# Side-chain replacements in a nanobody designed against a Mollicutes transcriptional repressor

## Sequences and site

Target, a transcriptional repressor from a Mollicutes bacterium (possibly one domain of it): MKYSKQRELILNYVLNSHEHPTADMVYKAVQKDMPNISLGTVYRNLNQLCESNLIRRIILPNKIDRFDKIYQEHCHLYCNNCEEIIDINKDLMLPISDKIKKLTNYEIISHNIVFIGICFECQKEKGR

Starting nanobody (VHH): EVQLVESGGGQVETGGSLRLSCQASGSLEDLKKVAWFRQRPGKEREFVATIRTEGDRTTYGSSVKGRFTISRDNAKSTVYLQMNSLKPEDTAVYYCYAQKSRGFSWGQGTQVTVSS

Here is the predicted structure of the unmutated complex.
Amino acid sequence: MKYSKQRELILNYVLNSHEHPTADMVYKAVQKDMPNISLGTVYRNLNQLCESNLIRRIILPNKIDRFDKIYQEHCHLYCNNCEEIIDINKDLMLPISDKIKKLTNYEIISHNIVFIGICFECQKEKGR
Amino acid sequence: EVQLVESGGGQVETGGSLRLSCQASGSLEDLKKVAWFRQRPGKEREFVATIRTEGDRTTYGSSVKGRFTISRDNAKSTVYLQMNSLKPEDTAVYYCYAQKSRGFSWGQGTQVTVSS
């Protein structure tokens, strides 16, 4: 992948974000440093970064992708009502790759798990 | 991982008041939300109140709305639950919960006992 100032800014934003940014959030953040950047350029660079395995795409039911740095030992919770995402840290993760390897004798390269539910705040709003 | 320490539990008569404290090991400004849950005898853990860091938005469970108030003191890294007009049904272990985008934590809980 050729060096690009635009791509470097986009990559660094995703890697340093405490959030799971959307393309629009990346665009607004990078626009502060590059006012003339287009949303289309941001999408293209995010796609290239995902294809190069430098970041990961999170595919969600609302069809608005989010972008994340690569963690081998975490998955995501997604609230189907307010669309909040949080990481499940490794002390709650079972060694699922090891279990699948034992069951199937496959070499496991990666996994992508998203739990879809309703967060406790949204449960309150729906009488739950 | 943020550490949470609850305090302020104890025994109080019906109609009384208590204030619970939840002290976080780091800045509250690094958290997205702090919440209180409780587990009444023989019941599952239930939501009590939430305060979000951005905007100080609060949300309350229906059984406590109007009686309990959640608030925070960023300088002390502490979130409070002011409990007024206490009822025997409020007897429970109260747990603090904190959440950031990259994880969450629970405290060990503090016992509240409301006698008639």
């Amino acid at each position: 992948m050729k060096y690009s100032k635009q791509r470097e800014l986009i990559l660094n934003y995703v890697l340093n974000s405490h959030e799971h940014p959307t393309a629009d959030m990346v665009y607004k953040a990078v626009q502060k440093d590059m006012p003339n950047i287009s949303l289309g350029t941001v999408y293209r660079n995010l796609n290239q970064l995902c294809e190069s395995n430098l970041i990961r795409r999170i595919i969600l039911p609302n069809k608005i992708d989010r972008f994340d740095k690569i963690y081998q030992e975490h998955c995501h919770l997604y609230c189907n009502n307010c669309e909040e995402i949080i990481d499940i840290n490794k002390d709650l993760m079972l060694p699922i790759s090891d279990k699948i390897k034992k069951l199937t004798n496959y070499e496991i390269i990666s996994h992508n798990i998203v739990f879809i539910g309703i967060c406790f705040e949204c449960q309150k709003e729906k009488g739950r | 991982e943020v550490q949470l320490v609850e305090s302020g539990g104890g025994q109080v008569e019906t109609g009384g008041s208590l204030r619970l404290s939840c002290q976080a090991s780091g800045s509250l400004e690094d958290l997205k939300k702090v919440a209180w849950f409780r587990q009444r005898p023989g019941k599952e853990r239930e939501f009590v109140a939430t305060i979000r860091t951005e905007g100080d938005r609060t949300t309350y469970g229906s059984s406590v709305k109007g009686r309990f108030t959640i608030s925070r003191d960023n300088a002390k890294s502490t979130v409070y639950l002011q409990m007024n007009s206490l009822k025997p049904e409020d007897t429970a272990v109260y747990y603090c919960y904190a959440q950031k985008s990259r994880g969450f934590s629970w405290g060990q809980g503090t016992q509240v006992t409301v006698s008639s």

Numbering is sequential along each chain and follows no antibody scheme. All structures, and all gains, losses and neutral effects, were computed rather than measured.

The site combined acidic and hydrophobic surfaces. On the target, F120, E121 and K124 lay in a helix, next to a strand carrying E84, I86 and D87. The target also contributed helical L92, strand residue D68, and loop residues E19 and K69.

In the starting model, the binder gathered K33, A35, F37, F47 and Y97 around target F120. Its basic residues K32, K33, R52 and R102 formed salt bridges with the target's acids, while its CDR3 ran alongside target I86 and D87. Each variant was made from the current lead and compared with it, beginning with the starting design. All replacements were in the binder.

## Variant 1: R52T/Y97N/S101P

Combining R52T in CDR2 with Y97N and S101P in CDR3 was predicted to be strongly deleterious. In the current lead, R52 formed salt bridges with target E84 and E121, Y97 rested against target F120, and S101 shared a backbone hydrogen bond with target D87. The variant could not be placed reliably on the target. Lost charge, a lost aromatic ring and proline's backbone constraints were all plausible causes, which this variant could not separate.

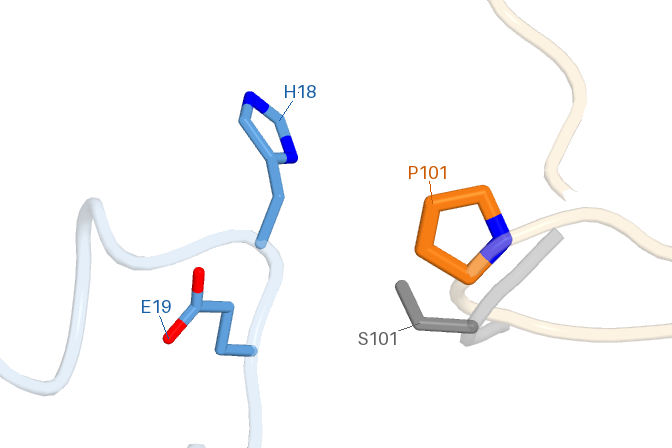
S101P near target H18 and E19, with the old side chain in gray, the new one in orange and target residues in blue. Throughout, dashed lines are the polar contacts of just the one model drawn; some don't hold up in repeat predictions, and the text doesn't count them.

## Variant 2: Y97V

On its own, Y97V in CDR3 was predicted to be strongly deleterious. The tyrosine had formed part of the enclosure around target F120, and no dependable complex emerged with valine. Valine is hydrophobic but short and branched, which suggested that this position needed the reach or flat face of a ring.

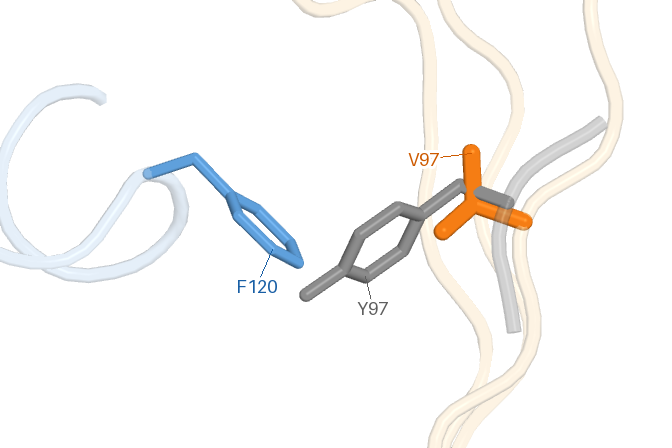
Y97V beside target F120.

## Variant 3: K33R

The predicted effect of K33R in CDR1 was neutral, and the replacement was not kept. Like lysine, arginine paired with target E84 and E121 and lay against target F120, although it no longer packed against E121. Elsewhere, binder T50 gained contact with target F120, and binder Q99 lost its hydrogen bond to target E84. Either long, positive side chain appeared to suit this spot, with the small rearrangements perhaps cancelling out.

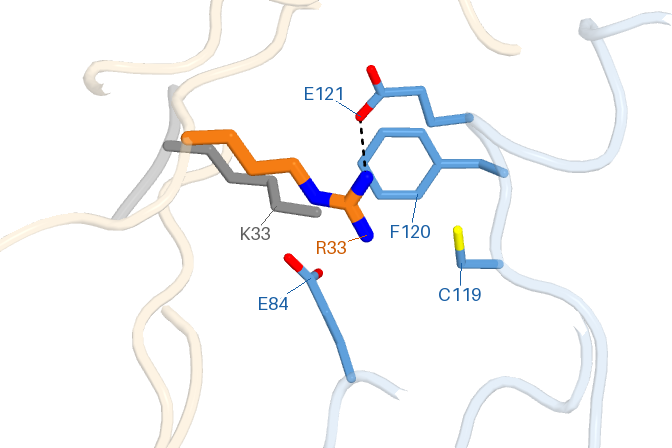
K33R among target E84, C119, F120 and E121.

## Variant 4: F104A

A strongly deleterious effect was predicted for F104A in CDR3. Phenylalanine had covered target I86 and L92, a hydrophobic patch distinct from target F120. With alanine, the binder's position became uncertain. A methyl group was probably too small to bury that patch.

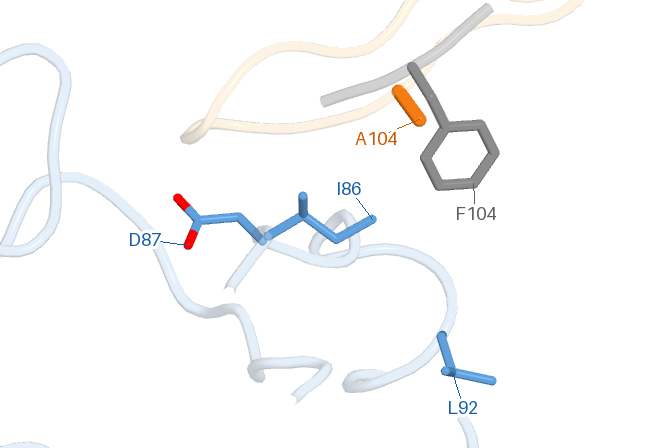
F104A with target I86, D87 and L92.

## Variant 5: R102F

R102F, also in CDR3, was predicted to be deleterious. Arginine had made salt bridges with target D68 and D87 while leaning against target K69. The modelling gave no trustworthy arrangement from which to read the new contacts. Phenylalanine offers bulk without charge, so the loss of ion pairing was a likely explanation.

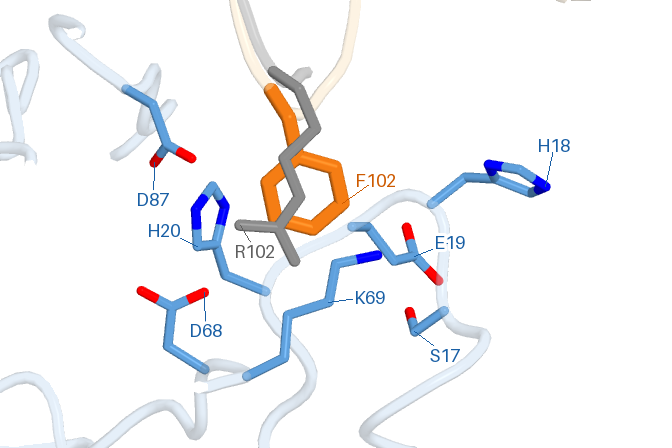
R102F with target S17, H18, E19, H20, D68, K69 and D87.

## Variant 6: R102S

Placing a small polar residue at the same position, R102S, was predicted to be deleterious too. Again the binding geometry was unresolved. Serine can form hydrogen bonds, but it lacks the length and charge that let arginine span target D68 and D87. Together with R102F, this suggested that neither bulk nor polarity alone could stand in for arginine.

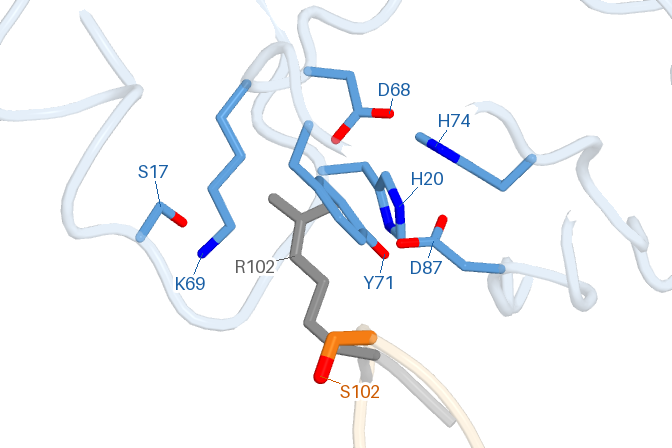
R102S with nearby target residues, including H20, D68, K69 and D87.

## Variant 7: R52S/S101V/R102K

The combination R52S/S101V/R102K was predicted to be strongly deleterious, and it yielded no reliable complex. Serine removed the charge that R52 had presented to target E84 and E121. Valine added branching where the binder's backbone met target D87, and lysine kept the charge of R102 without its broad guanidinium group. Any of these could have contributed, so the result did not show whether lysine alone would be tolerated.

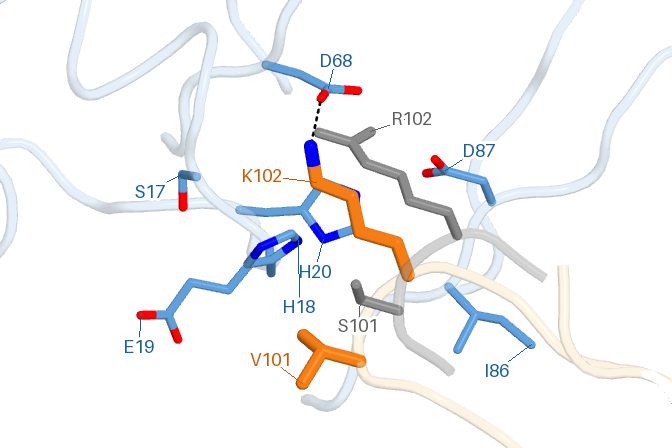
R102K and S101V with target residues including H18, E19, D68, I86 and D87.

## Variant 8: F104P

For F104P, the prediction was deleterious. The ring that had lain over target I86 and L92 was gone, and the variant's placement was too uncertain to describe. As with alanine, a smaller nonpolar residue seemed unable to do the job of phenylalanine. The contacts did not explain why proline cost less than alanine.

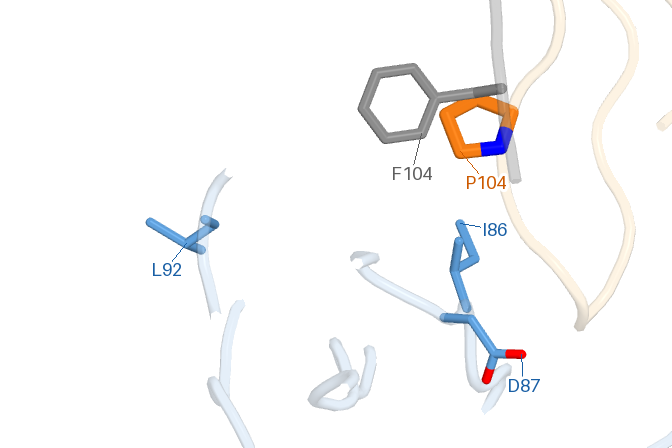
F104P near target I86, D87 and L92.

## Variant 9: K32H

K32H in CDR1 was predicted to be beneficial, and this variant became the current lead. Lysine's salt bridge with target E19 gave way to a hydrogen bond from histidine to the same residue. Binder R52 also lost its salt bridge with target E84. A full positive charge at position 32 was apparently not essential. The less flexible histidine may have been easier to hold in place, but the contacts alone did not account for the gain.

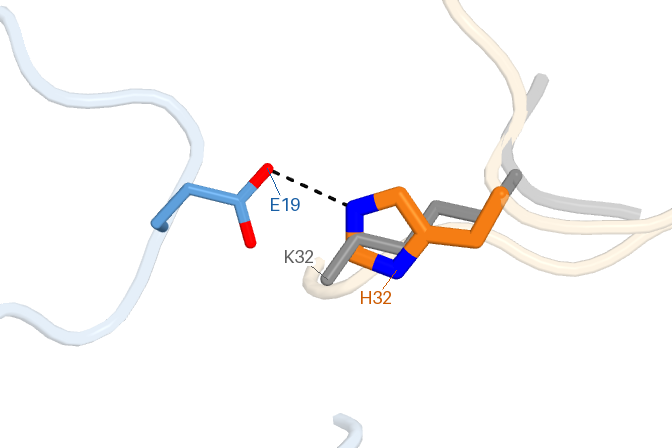
K32H beside target E19.

## Variant 10: Q99E

In the lead carrying H32, the CDR3 replacement Q99E was predicted to be deleterious. Glutamine had hydrogen-bonded to target E84 and touched target I86. Glutamate preserved the I86 contact but put a negative charge next to E84 in place of a hydrogen-bond donor. That repulsion probably outweighed the return of the salt bridge between binder R52 and target E84.

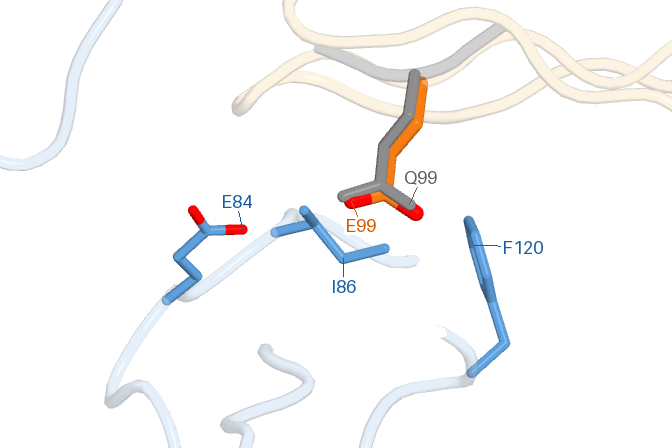
Q99E with target E84, I86 and F120.

## Variant 11: K33P/K100R/G103L

Together, K33P in CDR1 and K100R and G103L in CDR3 were predicted to be strongly deleterious. K33 had paired with target E84 and E121 and lain against target F120, whereas K100 and G103 only grazed target I86 and D87, respectively. No convincing bound arrangement was found for the variant. Proline removed a well-connected charge, but replacing glycine with leucine could also have distorted CDR3, so no single replacement could be blamed.

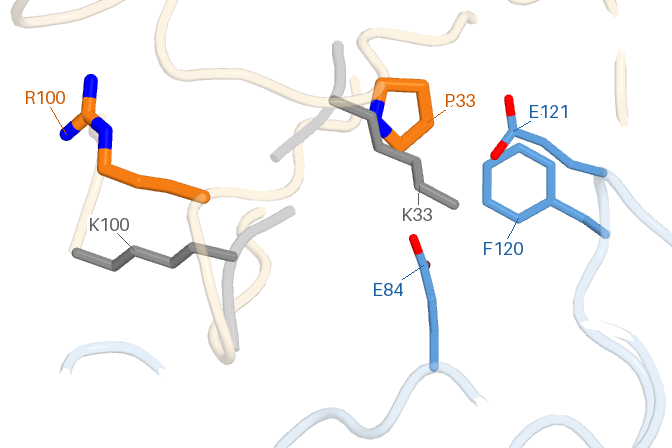
K33P and K100R with target E84, F120 and E121.

## Variant 12: T50S

A beneficial effect was predicted for T50S in CDR2, which joined H32 in the current lead. Threonine had simply rested against target E121, while serine kept that contact and added a hydrogen bond to it. In addition, binder T59 came into contact with target E121, and binder R52 regained its salt bridge with target E84. Dropping the methyl group may have freed the hydroxyl to turn toward the carboxylate.

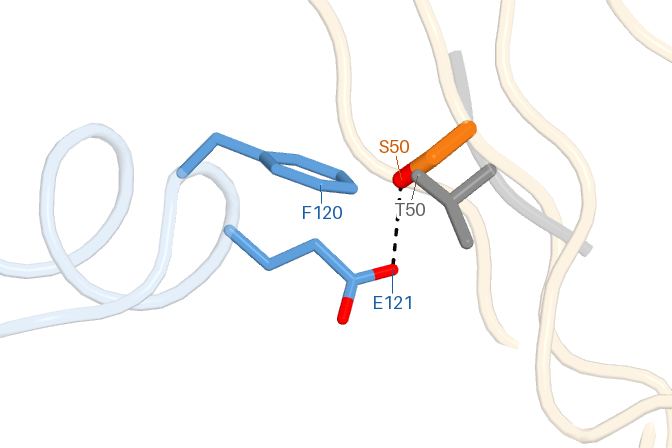
T50S next to target F120 and E121.

## Variant 13: Q99E

With both H32 and S50 present, Q99E was again predicted to be deleterious. Contact with target I86 survived, and the hydrogen bond to target E84 once more became a close approach of negative charges. No other contacts changed this time, strengthening the inference that the penalty arose locally at target E84.

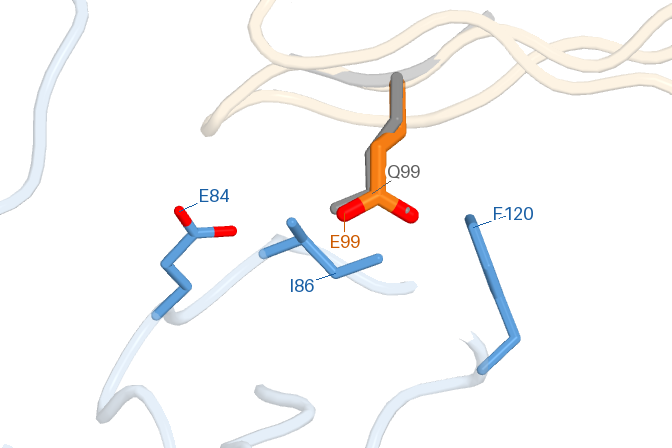
Q99E shown against target E84, I86 and F120.

## Variant 14: Q99L

The nonpolar replacement Q99L was predicted to be strongly deleterious. Leucine could in principle suit target I86, but it cannot reproduce glutamine's hydrogen bond to target E84, and the variant had no well-defined position on the target. A branched hydrocarbon may have fitted poorly beside that carboxylate. Glutamate, which keeps glutamine's shape, had cost less, so shape probably mattered along with polarity.

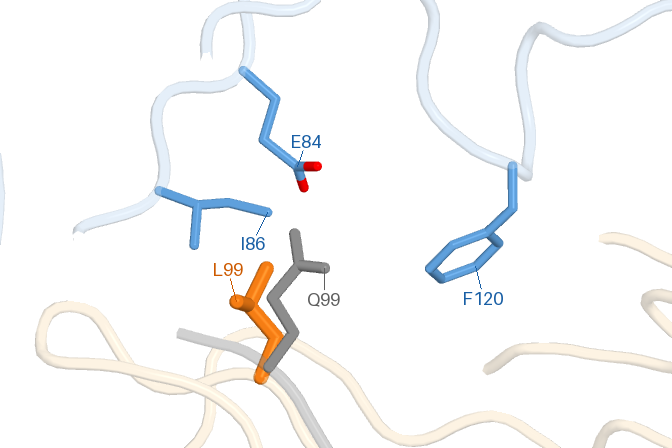
Q99L near target E84, I86 and F120.

## Variant 15: E29L

E29L in CDR1 was predicted to be neutral and was not carried forward. Neither glutamate nor leucine made lasting contact with the target. Removing a negative charge away from the interface seemed to offer nothing, even against an acidic site.

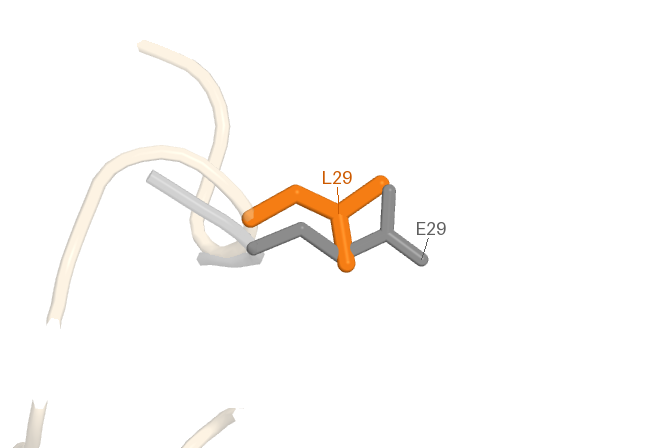
E29L, with no target residue close enough to be drawn.

## Variant 16: H32R/K33R/Q99E

As a set, H32R/K33R/Q99E was predicted to be beneficial, and all three replacements entered the current lead. Where H32 had hydrogen-bonded to target E19, R32 formed a salt bridge with it, lay against target E84 and hydrogen-bonded to the backbone of target I85. R33 kept lysine's contacts with target F120 and E121 and also reached target C119, but gave up the salt bridge with target E84. E99 still touched target I86 and sat close to the like charge of target E84.

Elsewhere, binder R57 gained a salt bridge with target E121, and binder S101 exchanged a hydrogen bond to target E19 for one to the backbone of target H18.

In earlier backgrounds, K33R alone had been neutral and Q99E alone deleterious, while H32R was never tried separately. The arginines may have offset the repulsion between binder E99 and target E84, or the design may have improved despite it. The gain could be assigned only to the combination.

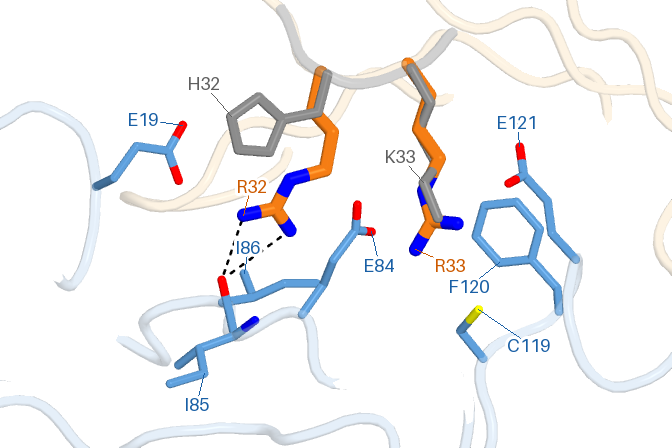
H32R and K33R with target E19, E84, I85, I86, C119, F120 and E121.

## Variant 17: S101Y

S101Y in CDR3 was predicted to be deleterious, leaving the current lead unchanged. Serine had touched target E19, hydrogen-bonded to the backbone of target H18 and paired backbone to backbone with target D87. Tyrosine retained only the E19 contact. Binder R32 also switched its salt bridge from target E19 to E84, and binder R102 lost a hydrogen bond to target H20. The large ring probably pushed this part of CDR3 out of its close fit.

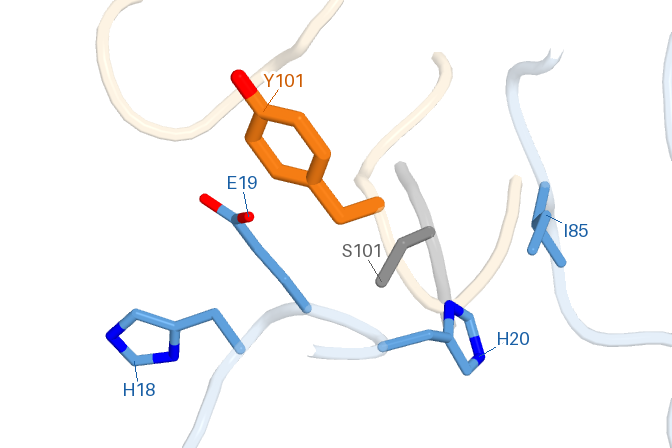
S101Y with target H18, E19, H20 and I85.

## Final design: K32R/K33R/T50S/Q99E

The best design overall was variant 16: EVQLVESGGGQVETGGSLRLSCQASGSLEDLRRVAWFRQRPGKEREFVASIRTEGDRTTYGSSVKGRFTISRDNAKSTVYLQMNSLKPEDTAVYYCYAEKSRGFSWGQGTQVTVSS

Relative to the starting design, its replacements were together predicted to be strongly beneficial. The modelled interface carried moderate confidence.

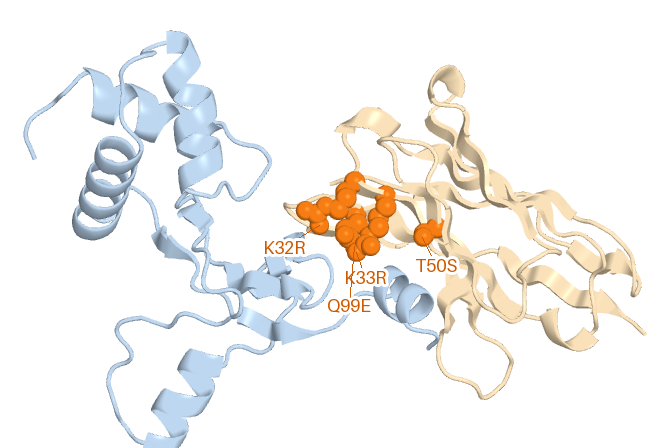
The whole final complex, with the target in pale blue, the binder in pale orange and the side chains of K32R, K33R, T50S and Q99E as orange spheres.

## What the predictions favored

The predictions favored a binder that enclosed target F120 with A35, F37, F47 and Y97, and that placed F104 against target L92. Large aromatic side chains fared best among those tried at binder positions 97 and 104. Positions 35, 37 and 47 were not varied.

Around that core, the favored design met the target's acids with long, positive side chains. Binder R102 paired with target D68 and D87, and either lysine or arginine at binder position 33 paired with target E121. Binder R52 bridged target E84 and E121, though it was never replaced alone. At binder position 32, facing target E19, histidine was preferred to lysine, and arginine was part of the best combination.

Small polar residues suited the close approaches: binder S50 beside target E121, and binder S101 between the target's H18 loop and D87. Binder position 99 favored glutamine in single comparisons, and glutamate was carried forward only alongside R32 and R33.

The predictions argued against shrinking the binder's aromatic residues at 97 and 104, removing the charge at 102, or placing a bulky ring at 101. They also disfavored leucine at 99, or an acid introduced there on its own next to target E84.